A tyrosine on one of the target's helices lay among the starting design's contacts, with methionines and acidic side chains elsewhere in the site. The target was a peptidoglycan-binding protein from Rhodospirillaceae, possibly a single domain of it, and the binder was a helical minibinder of 66 residues. All structures and outcomes were computational predictions, not experimental measurements.

Target sequence: MAIPTIEDILDEVLRSEGGFVEDPADPGGATNRGISLRYARGVGLDNDGDGDTDRDDILRVTAEQVRDLYRADFWERPGINRLPGEIQPVMLDWAVTSGPPRPVMALQRLISMAQIGFELDDDGVIGPKTRRAAEHAQAEMGPYLNNAIVDERLDFYRRLVARRPAAARFLYGWLARAERFRKETRIAA

Starting binder sequence: RKPSFAVLLMAASAYVSTGNEADKELLAEYGVTQEHLDWLKERPAENPMEGLKEFREKLKEILEKR

Modelled complex:
């Protein structure tokens, strides 16, 4: 029943990514705690201090390093941490599973749809106008804003499976994960 | 507190998504019938935002009559 917190989401990502694996067929290379060698090279991870990003760096990746990378890349850099706190959990969880632009575009489209005085481009980037609009939307819509984001996320998964039927085996798990963020809308008068 | 247009629009979307009867009861107070909600629910899944845009215009008409 409780909505996952930012830290709960980061912890769950760590648990779900598993430990060290190395599949020769995986184009990302060795992976540990969800950090692939390909990704690590892109960000310059150098845990063994040799100036290169290699397999030994992946072996030494810590849970704390992964948490910091996810916090930085999915919560802080995209600006999700600057949105109303009430929607940050669903926005972050969707961002870590699908990339930050997806939930941001959904939020921008919802705000424009709601006709609350803002017309936003759906560029997937949280700028000052999107932040101000989100603050207004939260004040006006309360938990309905969060729940509309949940609904857009469910719809995103359904459309993904419609385009790629082979993914159907994942659909119910994806929908269940998104539903964890739905809030009660009944507020006593 | 009288719900805003935005709240009523999102409540309709929420009802279609979850079947939450409290949202339907709220909407009924403002003239939104089960037939309106069934129409929204039956829109093609291909682009649900487009269906909601069409419903948004219908909702404006419903509220104008009140």
């Amino acid at each position: 029943m409780a909505i996952p917190t930012i830290e709960d989401i980061l912890d769950e990502v760590l648990r779900s990514e598993g430990g060290f694996v190395e599949d020769p067929a995986d184009p990302g290379g060795a992976t540990n705690r969800g950090i692939s060698l390909r990704y690590a090279r892109g960000v310059g991870l150098d845990n063994d201090g040799d100036g290169d990003t290699d397999r030994d760096d992946i072996l030494r990746v810590t849970a704390e390093q992964v948490r910091d990378l996810y916090r930085a890349d999915f919560w802080e850099r995209p600006g999700i941490n600057r949105l109303p706190g009430e929607i940050q959990p669903v926005m972050l969880d969707w961002a870590v599973t699908s990339g930050p632009p997806r939930p941001v575009m959904a939020l921008q489209r919802l705000i424009s749809m709601a006709q609350i005085g803002f017309e936003l481009d759906d560029d997937g980037v949280i700028g000052p106008k999107t932040r101000r609009a989100a603050e207004h939307a939260q004040a006006e819509m309360g938990p309905y804003l969060n729940n509309a984001i949940v609904d857009e996320r469910l719809d995103f998964y359904r459309r993904l499976v419609a385009r790629r039927p082979a993914a159907a085996r994942f659909l119910y798990g994806w929908l269940a994960r998104a539903e964890r963020f739905r809030k009660e809308t009944r507020i006593a008068a | 507190r009288k719900p805003s247009f935005a709240v009523l629009l999102m409540a309709a979307s929420a009802y279609v998504s979850t079947g939450n009867e409290a949202d339907k009861e709220l909407l009924a107070e403002y003239g939104v019938t089960q037939e309106h909600l069934d129409w929204l629910k039956e829109r093609p899944a291909e682009n649900p935002m487009e269906g909601l845009k069409e419903f948004r215009e219908k909702l404006k008409e419903i509220l104008e009559k009140r």

In the starting model, the binder's first helix lay against target Met113, Met141 and Tyr144 and reached Asp151 and Arg182. Its second helix hydrogen-bonded to target Tyr144 and Thr185, while its fourth met Arg109, Met113, Gln115 and Asp155. Each candidate carried one or two swaps in the binder and was compared with the reference, the best design up to that point.

## Candidate 1: L9Y + S17V

Both swaps fell in the first helix, where binder Leu9 packed against target Met113 and binder Ser17 hydrogen-bonded to target Asp151. The candidate ranked far worse and was discarded. It could not be placed reliably on the target, so its contacts were unknown. Tyrosine may have been too bulky beside Met113, and valine had no hydroxyl to offer Asp151, but the two effects could not be separated.

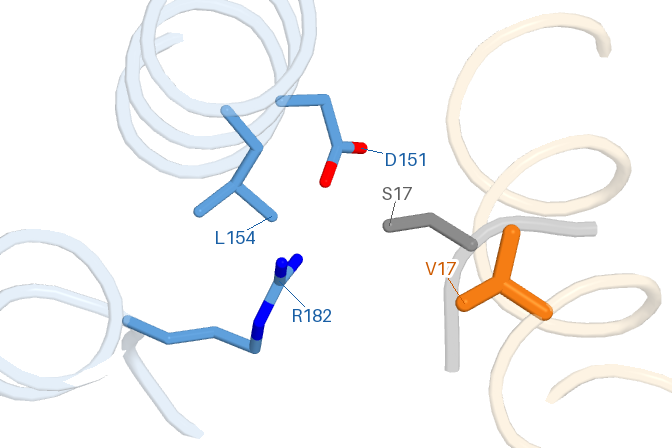
S17V, laid onto the earlier design's pose near target Asp151, Leu154 and Arg182, with the old side chain in gray, the new one in orange and target residues in blue. Throughout, dashed lines are the polar contacts of just the one model drawn; the description keeps to bonds found in a majority of the models.

## Candidate 2: A11M + K60S

Binder Ala11, in the first helix, rested on target Tyr144, and binder Lys60, in the fourth, hydrogen-bonded to target Gln115. With both replaced, the modelled interface deteriorated sharply, and the starting design remained the reference. No dependable binding arrangement emerged. Methionine may have crowded the tyrosine ring, or serine may have been too short to reach Gln115.

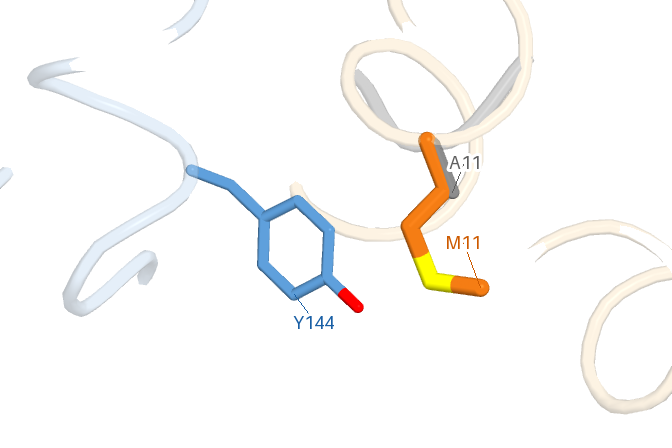
A11M beside target Tyr144.

## Candidate 3: A14R

Binder Ala14, further along the first helix, only grazed target Asp151. Arginine here was predicted to be strongly deleterious and was not kept. Although arginine can pair with aspartate, the model found no convincing placement for this binder. The likeliest reading was that a long, charged side chain had too little room where a methyl group had faced the target.

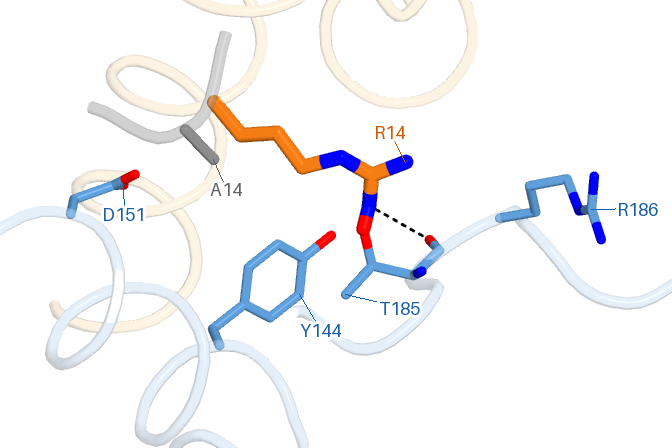
A14R with target Tyr144, Asp151, Thr185 and Arg186.

## Candidate 4: L26Y

Binder Leu26, in the second helix, made marginal contact with target Tyr144. The candidate ranked about level with the reference, which was retained. The new tyrosine formed no persistent contact with the target, although binder Ala14 now packed against Tyr144. The ring appeared to be tolerated without finding a partner.

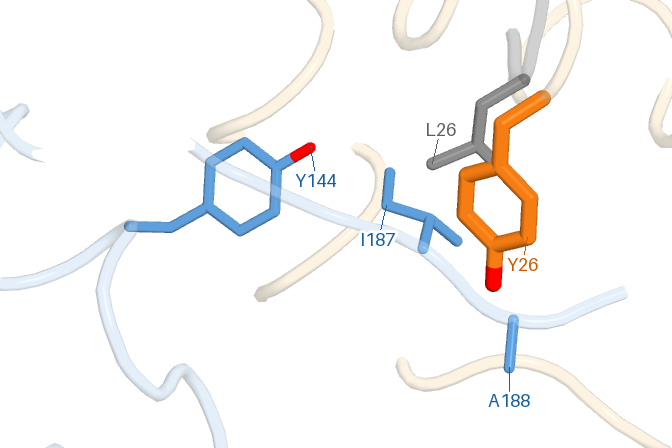
L26Y near target Tyr144, Ile187 and Ala188.

## Candidate 5: D23F

Binder Asp23, also in the second helix, hydrogen-bonded to target Tyr144 and Thr185 and packed against the tyrosine. By the model, the phenylalanine variant was far less likely to bind, and it was dropped. Its position on the target was too uncertain to assign contacts. Phenylalanine has no side-chain hydrogen-bond donor or acceptor, so it probably left the two target hydroxyls without a partner.

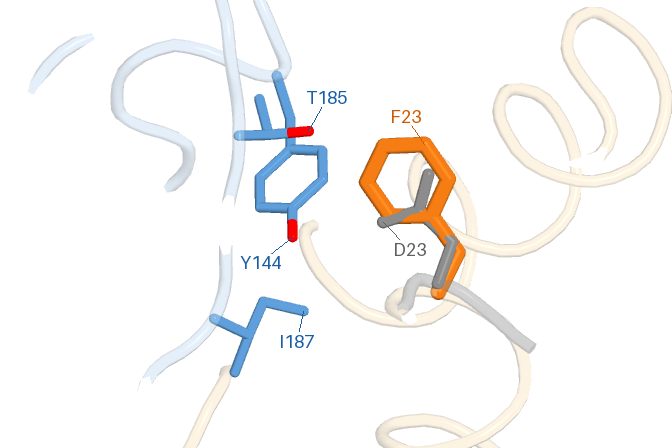
D23F with target Tyr144, Thr185 and Ile187.

## Candidate 6: M10F

Binder Met10 projected from the first helix and packed against target Tyr144. The modelled interface improved, and this candidate became the reference. Phe10 lay against target Leu110, Met113, Ala114, Met141 and Ala148, a nonpolar patch spanning two helices. Elsewhere, binder Met49 gained contact with target Glu152, and binder Leu52 lost contact with Met113. The broad, rigid ring probably covered the patch more fully than the slender methionine had.

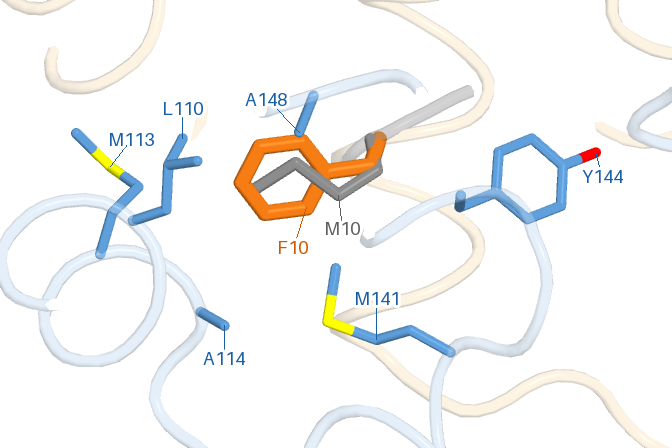
M10F among target Leu110, Met113, Ala114, Met141, Tyr144 and Ala148.

## Candidate 7: D23E

This swap lengthened binder Asp23, the hydrogen-bonding partner of target Tyr144 and Thr185, by one methylene group. It was predicted to be beneficial and was carried forward alongside M10F. Glu23 made the same hydrogen bonds and still packed against Tyr144, so the contacts alone did not explain the gain. The extra reach may have let the carboxylate meet the hydroxyls with less strain, and glutamate generally suits a helix better than aspartate does.

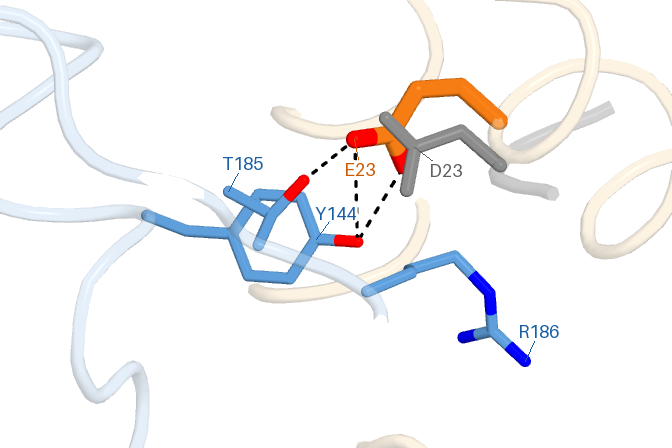
D23E with target Tyr144, Thr185 and Arg186.

## Candidate 8: L26A

Binder Leu26, still only brushing target Tyr144, was shortened to alanine. The candidate ranked worse, and leucine stayed. Ala26 packed against target Ile187, as did binder Pro3, Ala11 and Leu27, so added contacts did not account for the decline. Since tyrosine had been tolerated here, bulk at this position may have supported the binder's own helix packing, with its removal letting Ile187 settle into a less favorable arrangement.

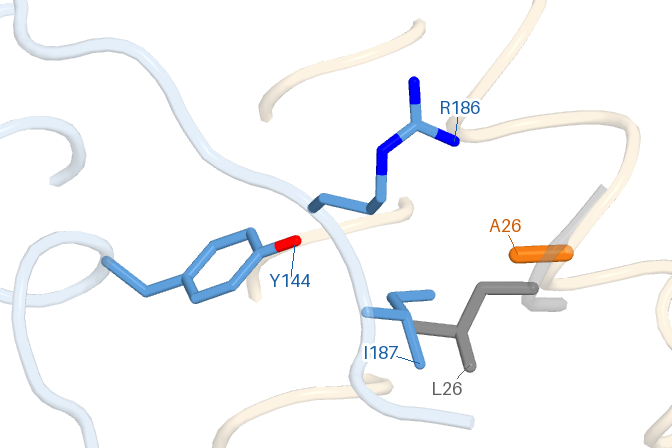
L26A near target Tyr144, Arg186 and Ile187.

## Candidate 9: E46N

Binder Glu46, in the third helix, had only a glancing contact with target Arg159. The swap was predicted to be neutral and was not adopted. Asn46 approached Arg159 just as loosely, which suggested that the negative charge had contributed little at this edge of the interface.

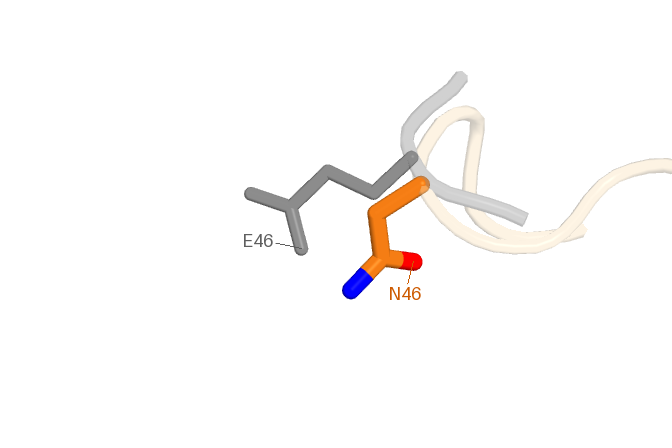
E46N, with no target residue close enough to be drawn.

## Candidate 10: F5W + E46R

Binder Phe5, early in the first helix, lightly touched target Ala114 and Gln115, while binder Glu46 skirted target Arg159. The modelled interface deteriorated severely, and neither swap was kept. Trp5 packed against Gln115, Arg46 had no lasting target contact, and binder Ala6 lost its packing against target Met141. The larger ring may have displaced the start of the helix, or the new positive charge may have been repelled by Arg159. The paired test could not distinguish these explanations.

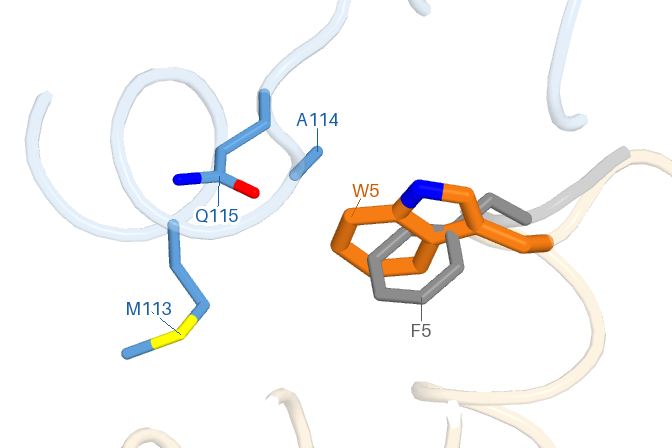
F5W beside target Met113, Ala114 and Gln115.

## Candidate 11: V7L + L9M

In the reference's first helix, Val7 packed against target Tyr144 and Leu9 against target Met113. By the model, the double variant was less likely to bind, so the reference stood. Leu7 reached both Met141 and Tyr144, and Met9 reached both Met113 and Ala114. Binder Ser4 also gained a hydrogen bond to the backbone of target Glu140, and binder Ala14 met Tyr144. These wider contacts offered no explanation for the decline, which could not be assigned to either swap.

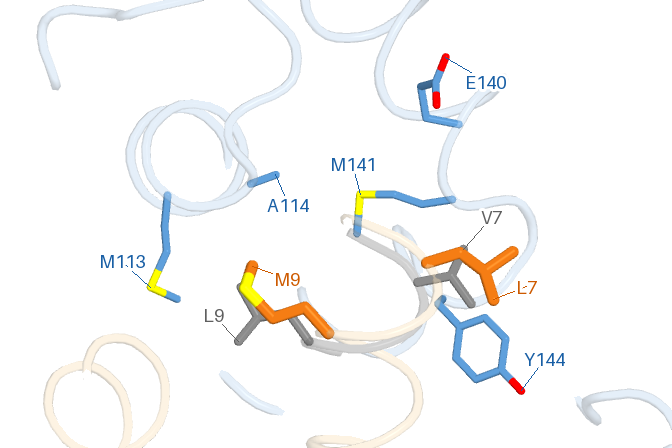
V7L and L9M with target Met113, Ala114, Glu140, Met141 and Tyr144.

## Candidate 12: F10K

Binder Phe10 covered the patch formed by target Leu110, Met113, Ala114, Met141 and Ala148. The lysine variant ranked far worse and was set aside. No trustworthy complex was obtained. Burying a charged amino group among nonpolar side chains is costly, which probably explained why lysine fared so differently from methionine and phenylalanine.

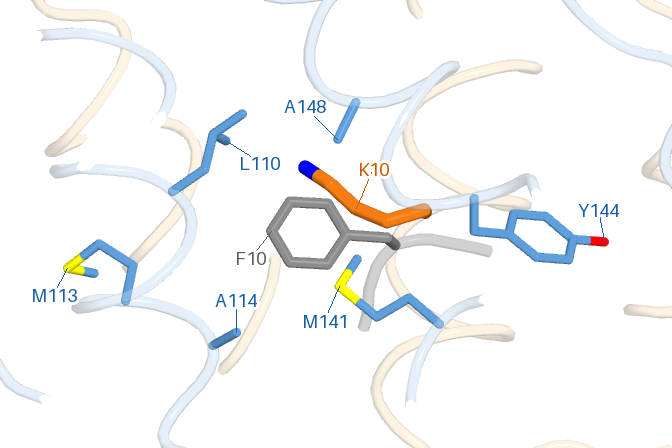
F10K among target Leu110, Met113, Ala114, Met141, Tyr144 and Ala148.

## Candidate 13: P44Q + P48W

Binder Pro44, in the third helix, had no stable target contact, and binder Pro48, near the start of the fourth, packed against target Asp155. The modelled interface improved, and both swaps entered the reference. Gln44 made no consistent contact either, whereas Trp48 spread across target Leu110, Asp151, Glu152 and Asp155. That added coverage was a plausible source of the gain. However, neither swap was tested alone, and replacing either proline could also have altered the binder's backbone.

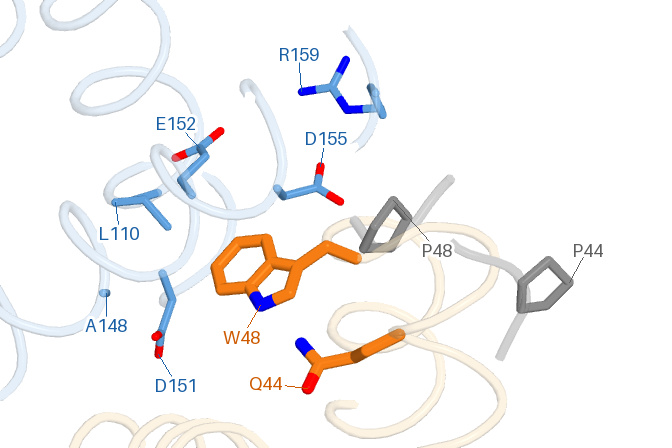
P48W and P44Q with target Leu110, Ala148, Asp151, Glu152, Asp155 and Arg159.

## Candidate 14: F10L + S17H

In the new reference, binder Phe10 touched target Tyr144 as well as the nonpolar patch, and binder Ser17 still hydrogen-bonded to target Asp151. The ranking was essentially unchanged, and the pair was not taken forward. Leu10 kept Met141, Tyr144 and Ala148 but no longer reached Leu110, Met113 or Ala114. His17 packed against Asp151 without the hydrogen bond. Binder Ala14 gained contact with Tyr144 and binder Trp48 with Ala148, which may have offset the losses. A smaller nonpolar residue at position 10 was thus tolerated, at least alongside His17.

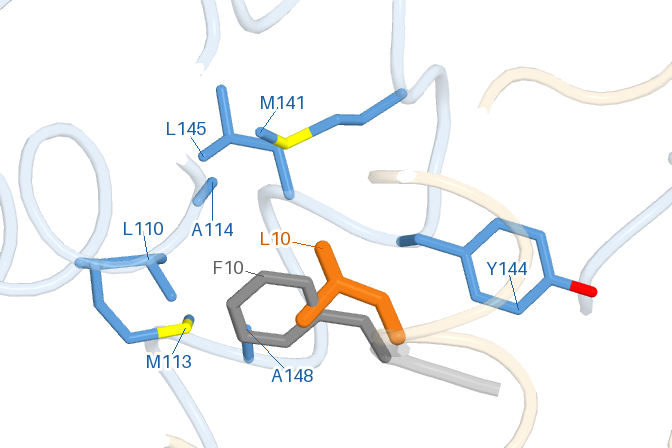
F10L among target Leu110, Met113, Ala114, Met141, Tyr144, Leu145 and Ala148.

## Candidate 15: K65A

Binder Lys65, at the far end of the fourth helix, made no sustained contact with the target. Alanine left the modelled interface much as it was, and the reference was kept. Ala65 also stayed clear of the target, consistent with a position outside the binding surface.

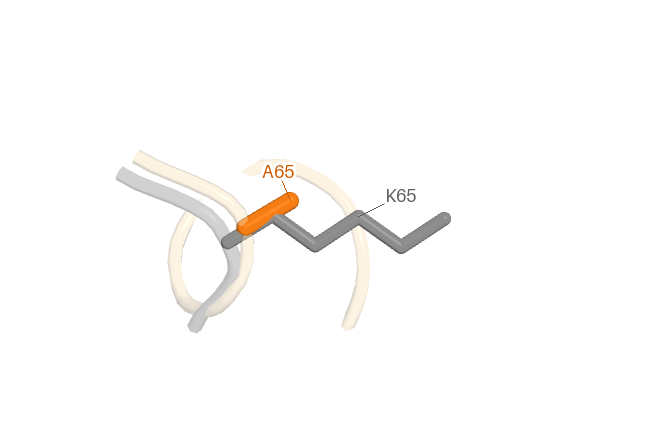
K65A, with no target residue near enough to be shown.

## Candidate 16: S17K

Binder Ser17, the first helix's hydrogen-bonding partner for target Asp151, was here changed on its own. The effect was predicted to be neutral, and serine was retained. Lys17 lacked that bond and packed against target Arg182, bringing its charge close to the like charges of Arg158 and Arg182. Binder Thr18 lost its contact with Arg182, while binder Ala14, Glu23 and Trp48 gained contacts with target Tyr144, Ile187 and Ala148, respectively. Gains and losses may have balanced. The serine hydrogen bond appeared dispensable, so its loss alone was unlikely to explain candidate 1.

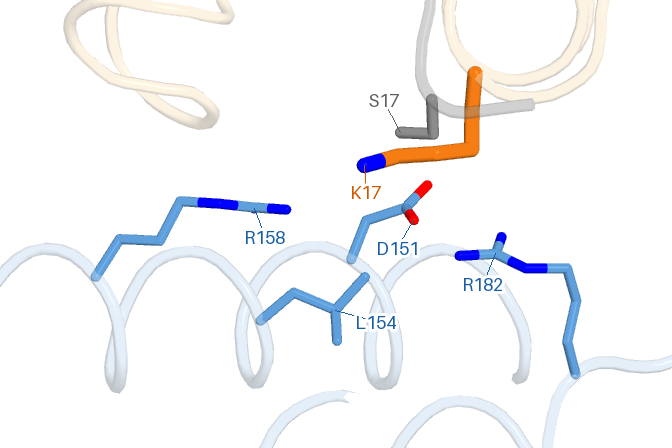
S17K with target Asp151, Leu154, Arg158 and Arg182.

## Candidate 17: W48H

Binder Trp48 lay across target Leu110, Asp151, Glu152 and Asp155. With histidine in its place, the candidate ranked about the same and did not displace the reference. His48 hydrogen-bonded to Glu152 and packed against Asp155. Binder Ser17 gained a hydrogen bond to target Arg182 and binder Met49 packed against Glu152, while binder Phe10 lost contact with Tyr144. On this acidic surface, a smaller ring with a hydrogen bond apparently served as well as broad packing.

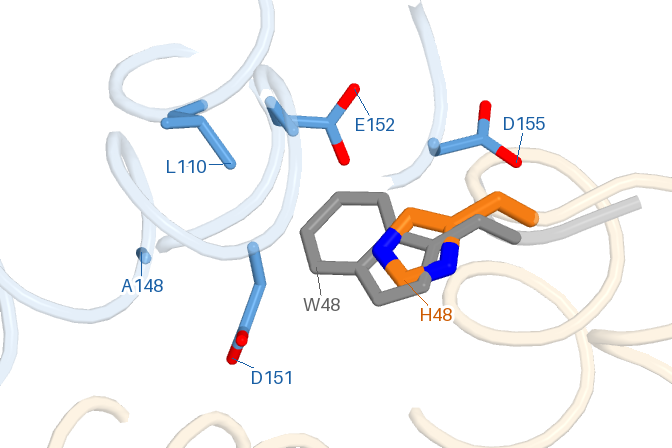
W48H with target Leu110, Ala148, Asp151, Glu152 and Asp155.

## Candidate 18: E23Y

Binder Glu23 hydrogen-bonded to target Tyr144 and Thr185 and packed against the tyrosine ring. By the model, the variant was about as likely to bind as the reference, and glutamate remained. Tyr23 kept the hydrogen bond to Thr185, lost the one to Tyr144, and packed against Tyr144, Thr185 and Ile187. The position therefore accepted an aromatic ring and did not require a charge. The contrast with phenylalanine suggested that a hydrogen-bonding group mattered, although the two were tested on different references.

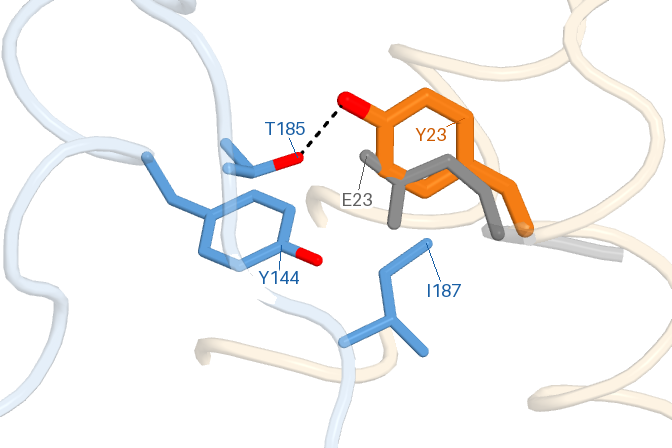
E23Y with target Tyr144, Thr185 and Ile187.

## Final design and preferences of the site

The best design was candidate 13, carrying M10F + D23E + P44Q + P48W. It ranked far better than the starting design, and its interface was predicted with confidence.

Final binder sequence: RKPSFAVLLFAASAYVSTGNEAEKELLAEYGVTQEHLDWLKERQAENWMEGLKEFREKLKEILEKR

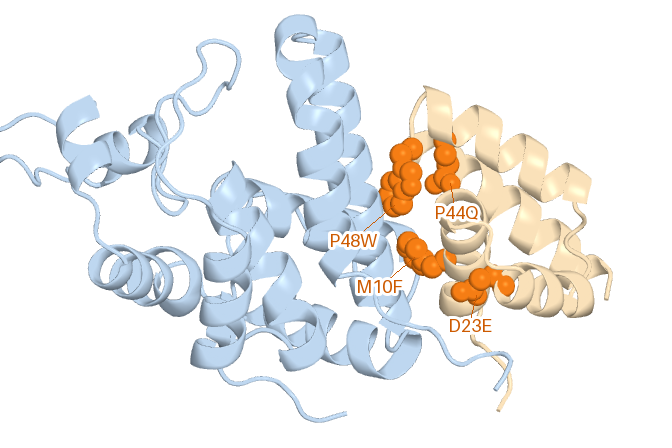
The whole final complex, with the target in pale blue, the binder in pale orange and the side chains that differ from the start as orange spheres.

The predictions favored a nonpolar side chain at binder position 10, against the patch around target Leu110, Met113 and Met141. Phenylalanine outranked methionine, and leucine was tolerated in combination with His17. At position 23 they favored a side chain able to hydrogen-bond near target Tyr144 and Thr185, with glutamate ahead of aspartate and tyrosine comparable to glutamate. At position 48, facing target Glu152 and Asp155, tryptophan and histidine served about equally, although the gain over proline was seen only together with P44Q.

Binder Ala6, Val7, Leu9 and Ala11 supplied further nonpolar packing in the model, and Met49, Leu52, Lys53 and Arg56 covered target Met113. Ser4 hydrogen-bonded to target Glu140, and Arg56 and Lys60 to the Met113 backbone and Gln115, respectively. Position 17 accepted several polar residues, and position 65 tolerated alanine.

The predictions argued against lysine at position 10, arginine at 14, a ring without a polar group at 23, and alanine at 26. Every pair that enlarged or reshaped position 5, 7, 9 or 11 also ranked worse, though no single swap could be blamed. Overall, the modelled site favored nonpolar packing on its hydrophobic patch and a polar partner for its hydroxyls, and extra contacts alone did not ensure a better design.